# Mutating a nanobody against the anti-sigma F factor antagonist

The target is the anti-sigma F factor antagonist from Eubacteriales.

Target sequence: MQLKFNVEDGCLIVEMHGELDHHSAEGVRIKVDNKIEELGVNKLIFDFTGVNFMDSSGIGVIIGRYKKLKDYDGKVAVVNLKPQIKKIFELSGLFKILNEYKTVQEALLSL

Starting nanobody sequence: DVQLVESGGGLVQPGGSLRLSCAASESISSFNLLAWYRQGPGEQRELVAVIVVLGITNYADSVKGRFTISRDNAKNMVYLLMSNLRPEDTAVYYCNRNIYGPWGQGTQVTVSS

In silico complex, binder last:
Amino acid sequence: MQLKFNVEDGCLIVEMHGELDHHSAEGVRIKVDNKIEELGVNKLIFDFTGVNFMDSSGIGVIIGRYKKLKDYDGKVAVVNLKPQIKKIFELSGLFKILNEYKTVQEALLSL
Amino acid sequence: DVQLVESGGGLVQPGGSLRLSCAASESISSFNLLAWYRQGPGEQRELVAVIVVLGITNYADSVKGRFTISRDNAKNMVYLLMSNLRPEDTAVYYCNRNIYGPWGQGTQVTVSS
């Protein structure tokens, strides 16, 4: 799993490339948490453009960041979900607490 | 490898109730997702109910209002309370902590008069 970080309009954008699973989840968690602390942001966008596979460990990463940012009145969005990944979010009920947008730009306008 | 063992199935009349149990071989408190699936005769396996970390639950439309998923972390158990059962609920029911398997043997639920 490779991560690219960008900051735009006070939002941390996490571009992900690879599989979001039990092998990668801890590393993603640590790097994202360090970046949140470094920048002091409370808005987070996960960009799934490079993600073709996610398991339940990936759900844990997303929900864990939601819980973390909730304490700071923050928000978490997901963007660029491929159909198989979007189905996981739909079936698990994650859209009850997360915002989905088609693109990073839509997320930036709405958070 | 975590083992999940389903039990509590049986024969029940339409309108009846059953509670299915799923016993885990290790602590479930750290599991991000726990779900019940079912597979009827000649059918594909389908998601029935899911509970994720933070207690968010979701259900297939066919079972909303009739089935309830819950977890007991102290007992390492996941439950599916099924009420107002219908013949179309007849299936083998599977408990899973992952989206893709592996699958246990399941527990048979048969709803017939």
């Amino acid at each position: 799993m490779q991560l690219k970080f960008n900051v735009e309009d006070g939002c941390l954008i996490v571009e992900m490339h690879g599989e979001l699973d039990h092998h990668s989840a801890e590393g993603v968690r640590i790097k994202v948490d360090n970046k949140i602390e470094e920048l002091g942001v409370n808005k987070l966008i996960f960009d799934f453009t490079g993600v073709n596979f996610m398991d339940s460990s990936g759900i844990g990463v997303i929900i864990g960041r939601y819980k973390k940012l909730k304490d700071y009145d923050g928000k978490v969005a997901v963007v660029n979900l491929k159909p198989q990944i979007k189905k996981i979010f739909e079936l698990s009920g994650l859209f009850k607490i997360l915002n989905e947008y088609k693109t990073v730009q839509e997320a930036l306008l709405s958070l | 490898d975590v083992q999940l063992v389903e039990s509590g199935g049986g024969l029940v009349q339409p309108g009846g109730s059953l509670r299915l149990s799923c016993a885990a071989s290790e602590s479930i408190s750290s599991f991000n997702l726990l779900a019940w699936y079912r597979q009827g005769p000649g059918e594909q396996r389908e998601l029935v109910a899911v509970i994720v970390v933070l207690g968010i639950t979701n259900y297939a439309d066919s079972v909303k209002g009739r089935f309830t998923i819950s977890r007991d972390n102290a007992k390492n158990m996941v439950y599916l309370l099924m009420s107002n059962l219908r013949p179309e609920d007849t299936a083998v029911y599977y408990c899973n902590r992952n989206i893709y398997g592996p699958w246990g043997q399941g527990t048979q639920v048969t709803v017939s008069s």

All structures and binding changes described here are computational predictions, not measurements.

## Round 1: I99->L

In the binder's CDR3, I99 rests against target D55 and I88. Replacing it with its isomer leucine leaves predicted affinity essentially unchanged, and the starting design remains the current lead.

L99 still meets target I88, although both it and binder Y100 lose their packing against target D55. A similarly sized hydrophobic side chain appears to be an adequate substitute.

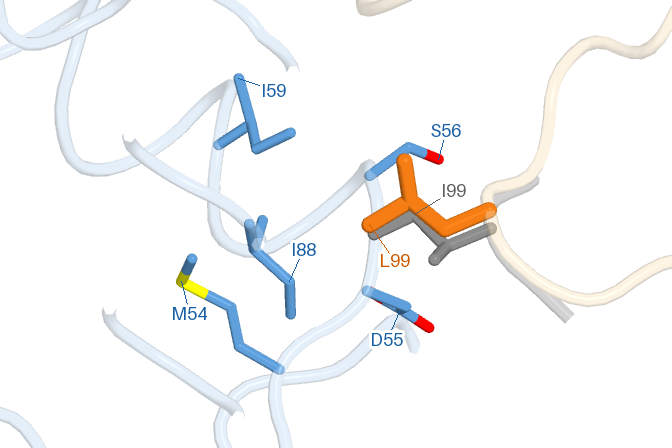
I99->L near target D55 and I88, with the old side chain gray, the new one orange and target residues blue. Each close-up shows one of several predicted models, with close polar atoms joined by dashes; some don't hold up in repeat predictions, and the text doesn't count them.

## Round 2: I99->A

Alanine trims the same binder side chain, which reaches target D55 and I88, to a methyl group. Predicted affinity decreases sharply.

The variant has no reliable binding pose, so its contacts are unknown. Alanine is probably too short to cover target I88 as isoleucine and leucine do.

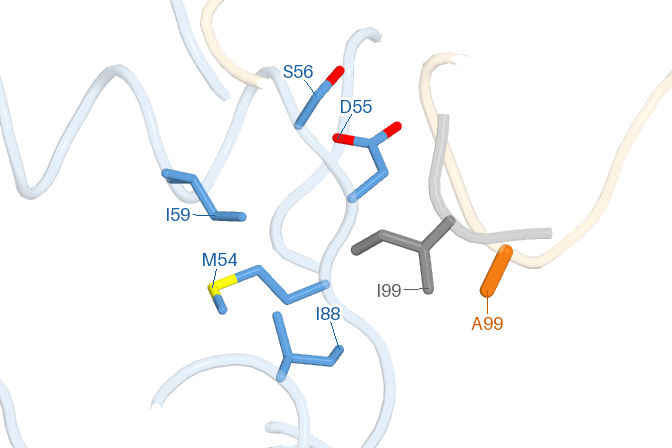
I99->A beside target D55, I59 and I88.

## Round 3: V53->P

Binder V53, a CDR2 residue touching target I63, becomes proline. The modelled interface improves, and this variant becomes the current lead.

P53 keeps the I63 contact. Nearby, binder V52 gains packing against target I59, while binder N32 loses its hydrogen bond to the target S56 backbone. Proline restricts backbone rotation and may settle CDR2 against this hydrophobic stretch of helix, outweighing the lost bond.

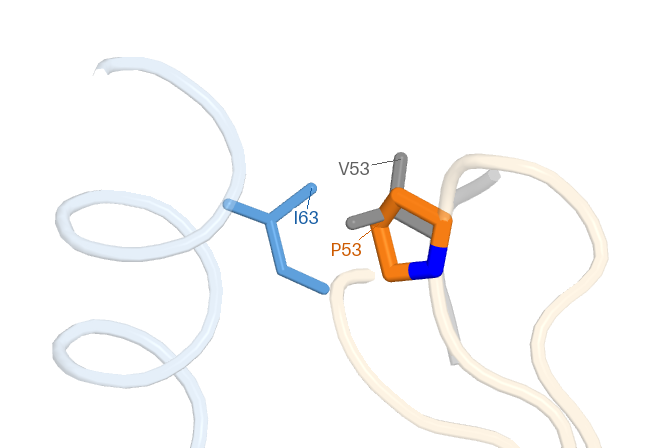
V53->P next to target I63.

## Round 4: N58->D

In CDR2, binder N58 hydrogen-bonds to the backbone of target E90 and L91 and lies against target L91 and G93. Aspartate, similar in shape but negatively charged, is predicted to diminish binding greatly.

No dependable pose emerges. Asparagine's amide probably donates hydrogen bonds to carbonyl oxygens at the end of a target helix, which a carboxylate cannot do.

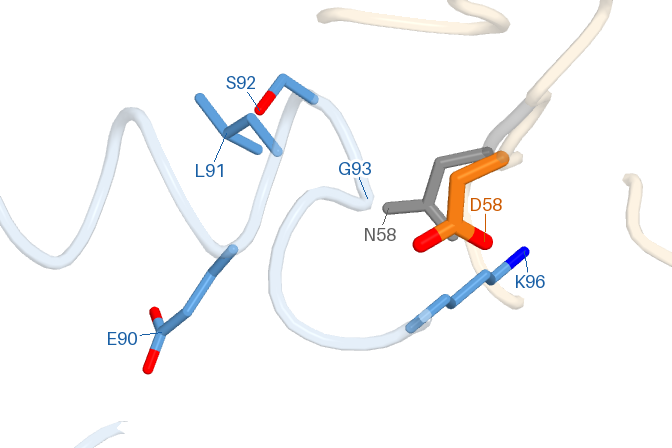
N58->D, laid onto the earlier design's pose, near target E90, L91 and G93.

## Round 5: N58->L

Leucine puts a nonpolar group of similar size in place of binder N58, the partner of the target E90 and L91 backbone. The modelled interface deteriorates severely.

The nanobody cannot be placed with confidence. Leucine adds no charge, which suggests that losing the amide is costly in itself.

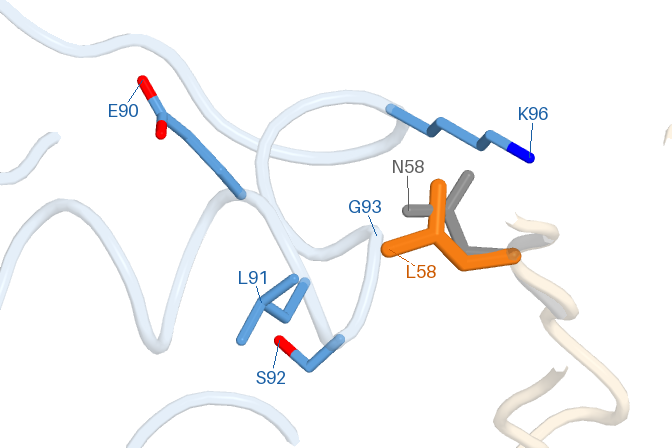
N58->L, superimposed on the earlier design's pose, with target E90, L91 and G93.

## Round 6: N58->E

Glutamate brings a longer, acidic side chain to the spot where binder N58 bonds with the backbone of target E90 and L91. A large decrease in predicted affinity follows.

The binding geometry is uncertain. Extra reach presumably cannot help a group that has no hydrogen to donate.

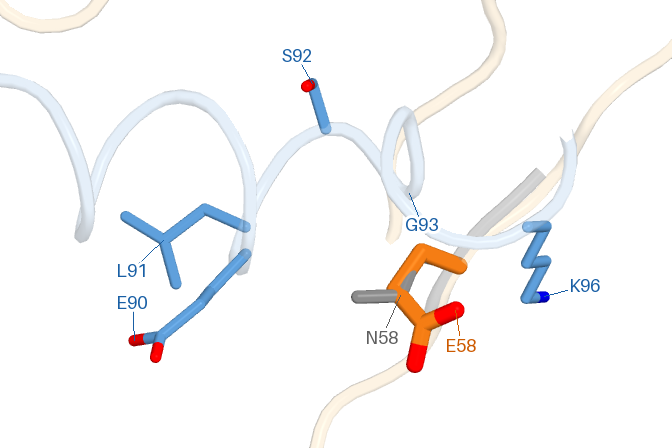
N58->E, overlaid on the earlier design's pose, beside target E90, L91 and K96.

## Round 7: N58->F

Phenylalanine exchanges the amide of binder N58, next to target E90, L91 and G93, for an aromatic ring. This mutation is predicted to diminish binding substantially.

There is no trustworthy pose to inspect. The ring cannot reproduce the backbone hydrogen bonds and may also crowd the site.

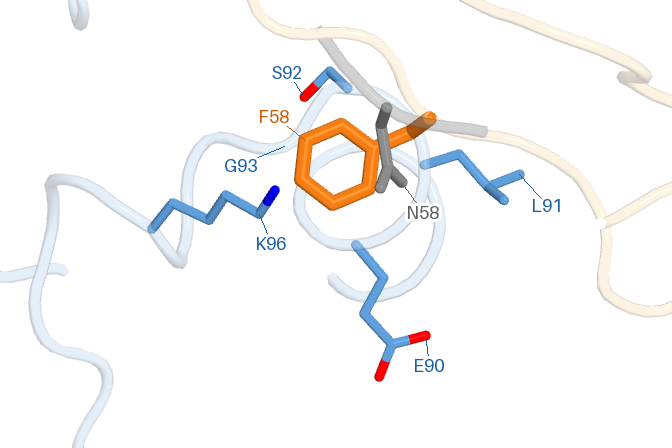
N58->F among target E90, L91, S92 and G93.

## Round 8: I99->K

Binder I99, in contact with target D55 and I88, becomes positively charged lysine. Predicted affinity decreases steeply.

The complex cannot be modelled confidently. Although lysine could in principle pair with target D55, this result and those for leucine and alanine suggest that hydrophobic cover of I88 matters more.

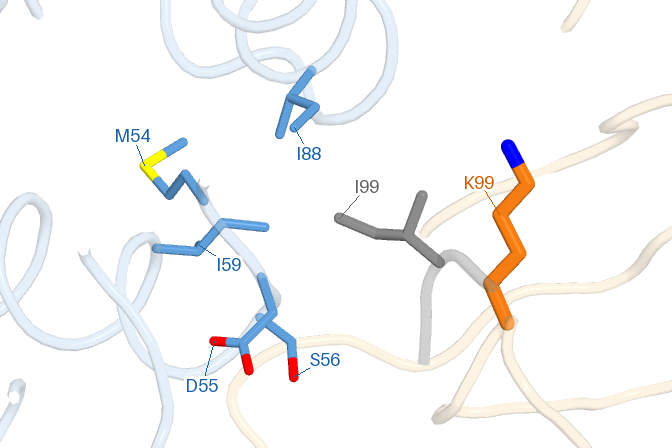
I99->K, placed on the earlier design's pose, near target D55 and I88.

## Round 9: N32->F

In the current lead, CDR1 residue N32 sits against target S56 and G60. With phenylalanine in its place, the modelled interface deteriorates markedly.

The new contacts cannot be assigned reliably. Glycine lets a partner approach the target helix closely, so there may be no room for a ring opposite G60.

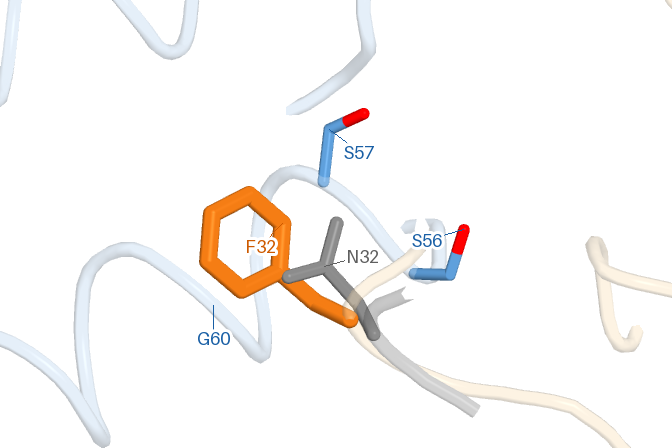
N32->F with target S56, S57 and G60.

## Round 10: L54->K

Binder L54 in CDR2 nestles against target I63, Y66 and K67. Changing it to lysine is predicted to diminish binding severely.

No convincing pose is found. A plausible explanation is that lysine brings charge into a largely nonpolar patch and is also repelled by target K67.

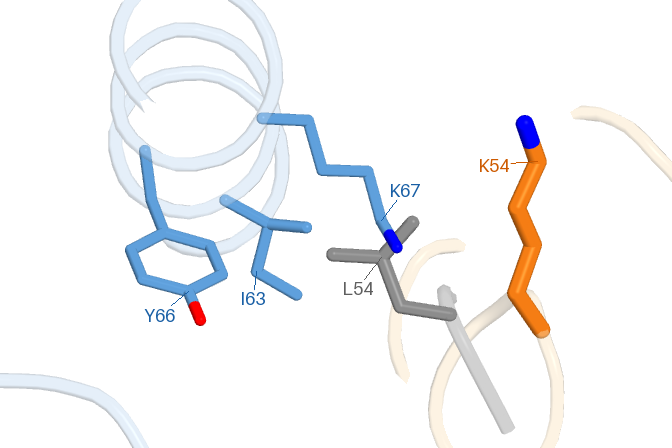
L54->K beside target I63, Y66 and K67.

## Round 11: P53->L

Leucine offers a larger hydrophobic side chain where binder P53 touches target I63. Predicted affinity decreases, so proline stays.

L53 still contacts I63, but the changes from round 3 reverse: binder V52 loses target I59, and binder N32 regains its bond to the target S56 backbone. Proline's advantage therefore seems to lie in loop shape.

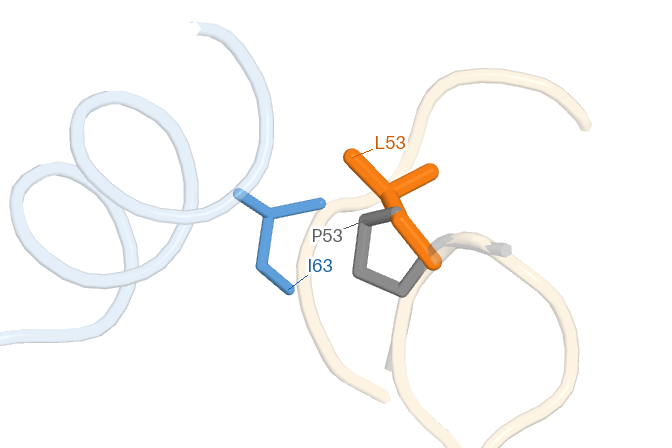
P53->L alongside target I63.

## Round 12: N98->D

Binder N98 in CDR3 only grazes target D55 and S56. Aspartate here is predicted to boost binding, and it joins P53 in the current lead.

D98 packs against target S56 and hydrogen-bonds to its side chain, its backbone and target H22. This site offers hydrogen-bond donors, which suit a carboxylate, and the gain apparently exceeds any repulsion from nearby target D55.

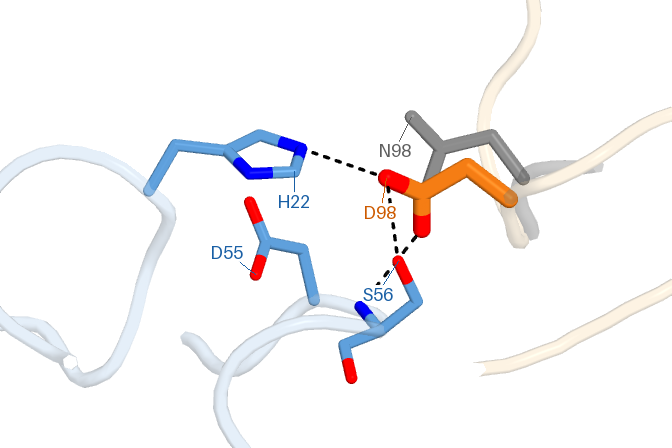
N98->D near target H22, D55 and S56.

## Round 13: L54->W

Tryptophan enlarges binder L54, which lies against target I63, Y66 and K67. The modelled interface deteriorates greatly.

W54 retains I63 and K67 but loses Y66, and binder V52 parts from target I59 and I63. The bulky ring probably pushes the neighboring part of CDR2 away from the helix.

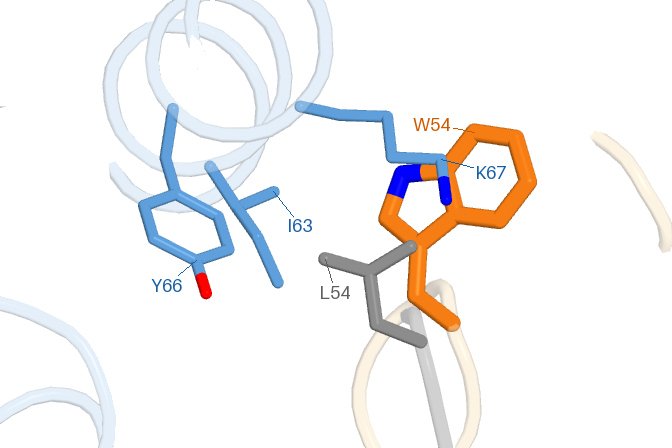
L54->W with target I63, Y66 and K67.

## Round 14: D98->E

Binder D98, hydrogen-bonded to target H22 and S56, is lengthened to glutamate. Predicted affinity increases, and E98 is carried forward in the current lead.

E98 keeps the packing and hydrogen bonds with target S56 and stays near target D55, but the H22 bond disappears. These contacts do not explain the gain, though the longer side chain might reach S56 with less strain.

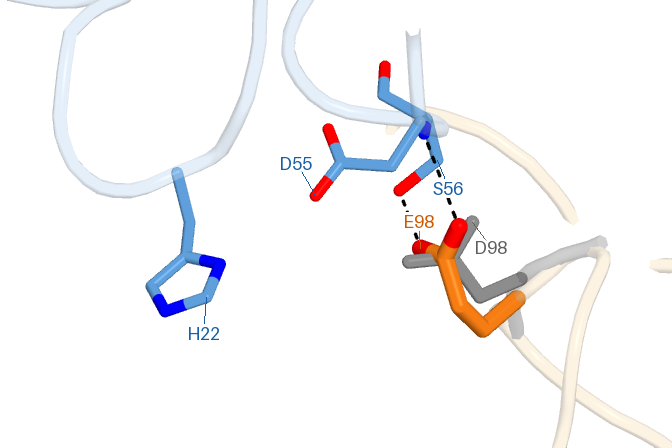
D98->E beside target H22, D55 and S56.

## Round 15: P53->Q

Flexible, polar glutamine replaces binder P53 against target I63. The modelled interface deteriorates.

Q53 maintains that contact, yet binder V52 again loses target I59 as binder N32 recovers its bond to the target S56 backbone. Valine, leucine and glutamine share this pattern, supporting the idea that proline acts through the backbone.

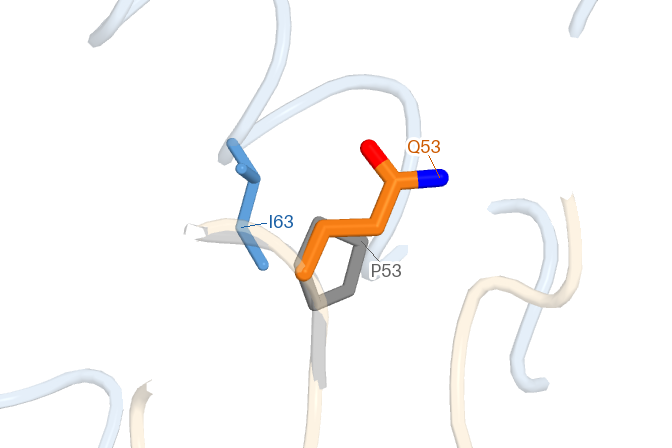
P53->Q next to target I63.

## Round 16: N58->D

Aspartate now replaces binder N58 in the current lead carrying E98, where the asparagine bonds to the target E90 and L91 backbone and touches target G93. Predicted affinity decreases drastically.

As in round 4, the pose is unresolved. The improved CDR3 apparently cannot compensate for removing this hydrogen-bond donor.

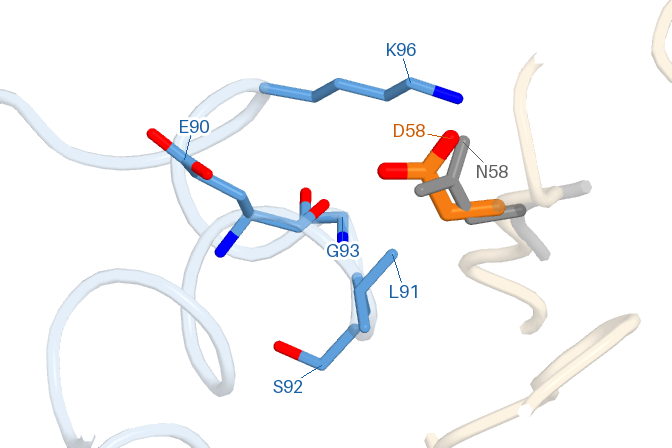
N58->D among target E90, L91 and G93.

## Round 17: V50->T

Binder V50 in CDR2 contacts target S92, and threonine swaps one of its methyl groups for a hydroxyl. Predicted affinity holds about level, so the current lead keeps valine.

T50 preserves the S92 contact and adds a hydrogen bond to the target L91 backbone, while binder L33 gains contact with target S56. The cost of removing water from the hydroxyl may cancel these gains.

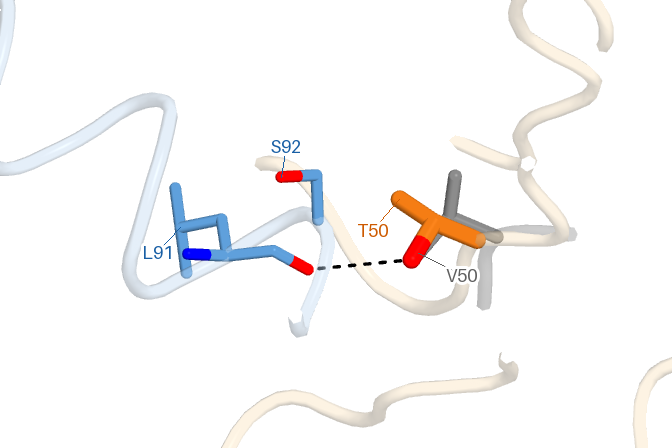
V50->T near target L91 and S92.

## The design with V53->P/N98->E

The best design overall carries V53->P/N98->E, the latter reached by way of aspartate. Its interface is modelled with confidence, and predicted affinity increases greatly over the start.

Final sequence: DVQLVESGGGLVQPGGSLRLSCAASESISSFNLLAWYRQGPGEQRELVAVIVPLGITNYADSVKGRFTISRDNAKNMVYLLMSNLRPEDTAVYYCNREIYGPWGQGTQVTVSS

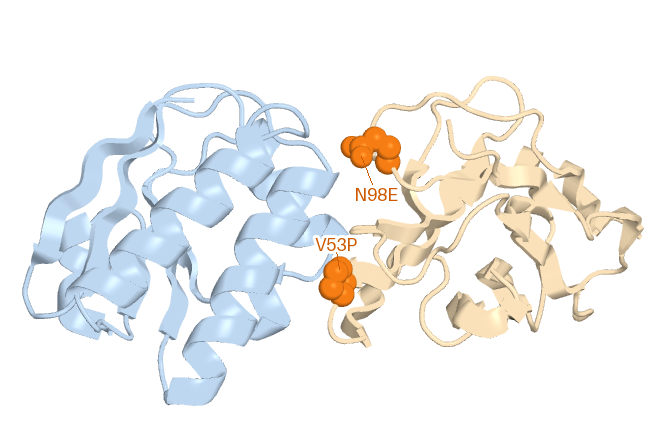
The whole final complex, with the target pale blue, the binder pale orange and the V53->P/N98->E side chains as orange spheres.

## What this target wants from a binder

Along the target helix bearing I59, I63 and Y66, the predictions favor moderately sized hydrophobic residues: binder V52, P53 and L54. Proline does best among the residues tried at 53, while lysine and tryptophan at 54 are strongly disfavored.

At the target E90 and L91 backbone, they favor binder N58, probably as a hydrogen-bond donor, over every acidic or hydrophobic replacement tried. Binder L47, V50, I56 and T57 supply the surrounding contacts, and threonine is tolerated at 50.

Around target S56, the predictions favor an acidic hydrogen-bond acceptor at binder position 98, with glutamate ahead of aspartate. Binder position 99 is best kept as isoleucine or leucine against target I88, avoiding alanine and lysine. Binder Y100, never varied, contacts the target loop from F53 to D55, and the compact binder N32 is preferred to phenylalanine opposite target G60. Throughout, an added hydrogen bond or a larger side chain does not by itself raise predicted affinity, and is best judged together with its effect on neighboring packing.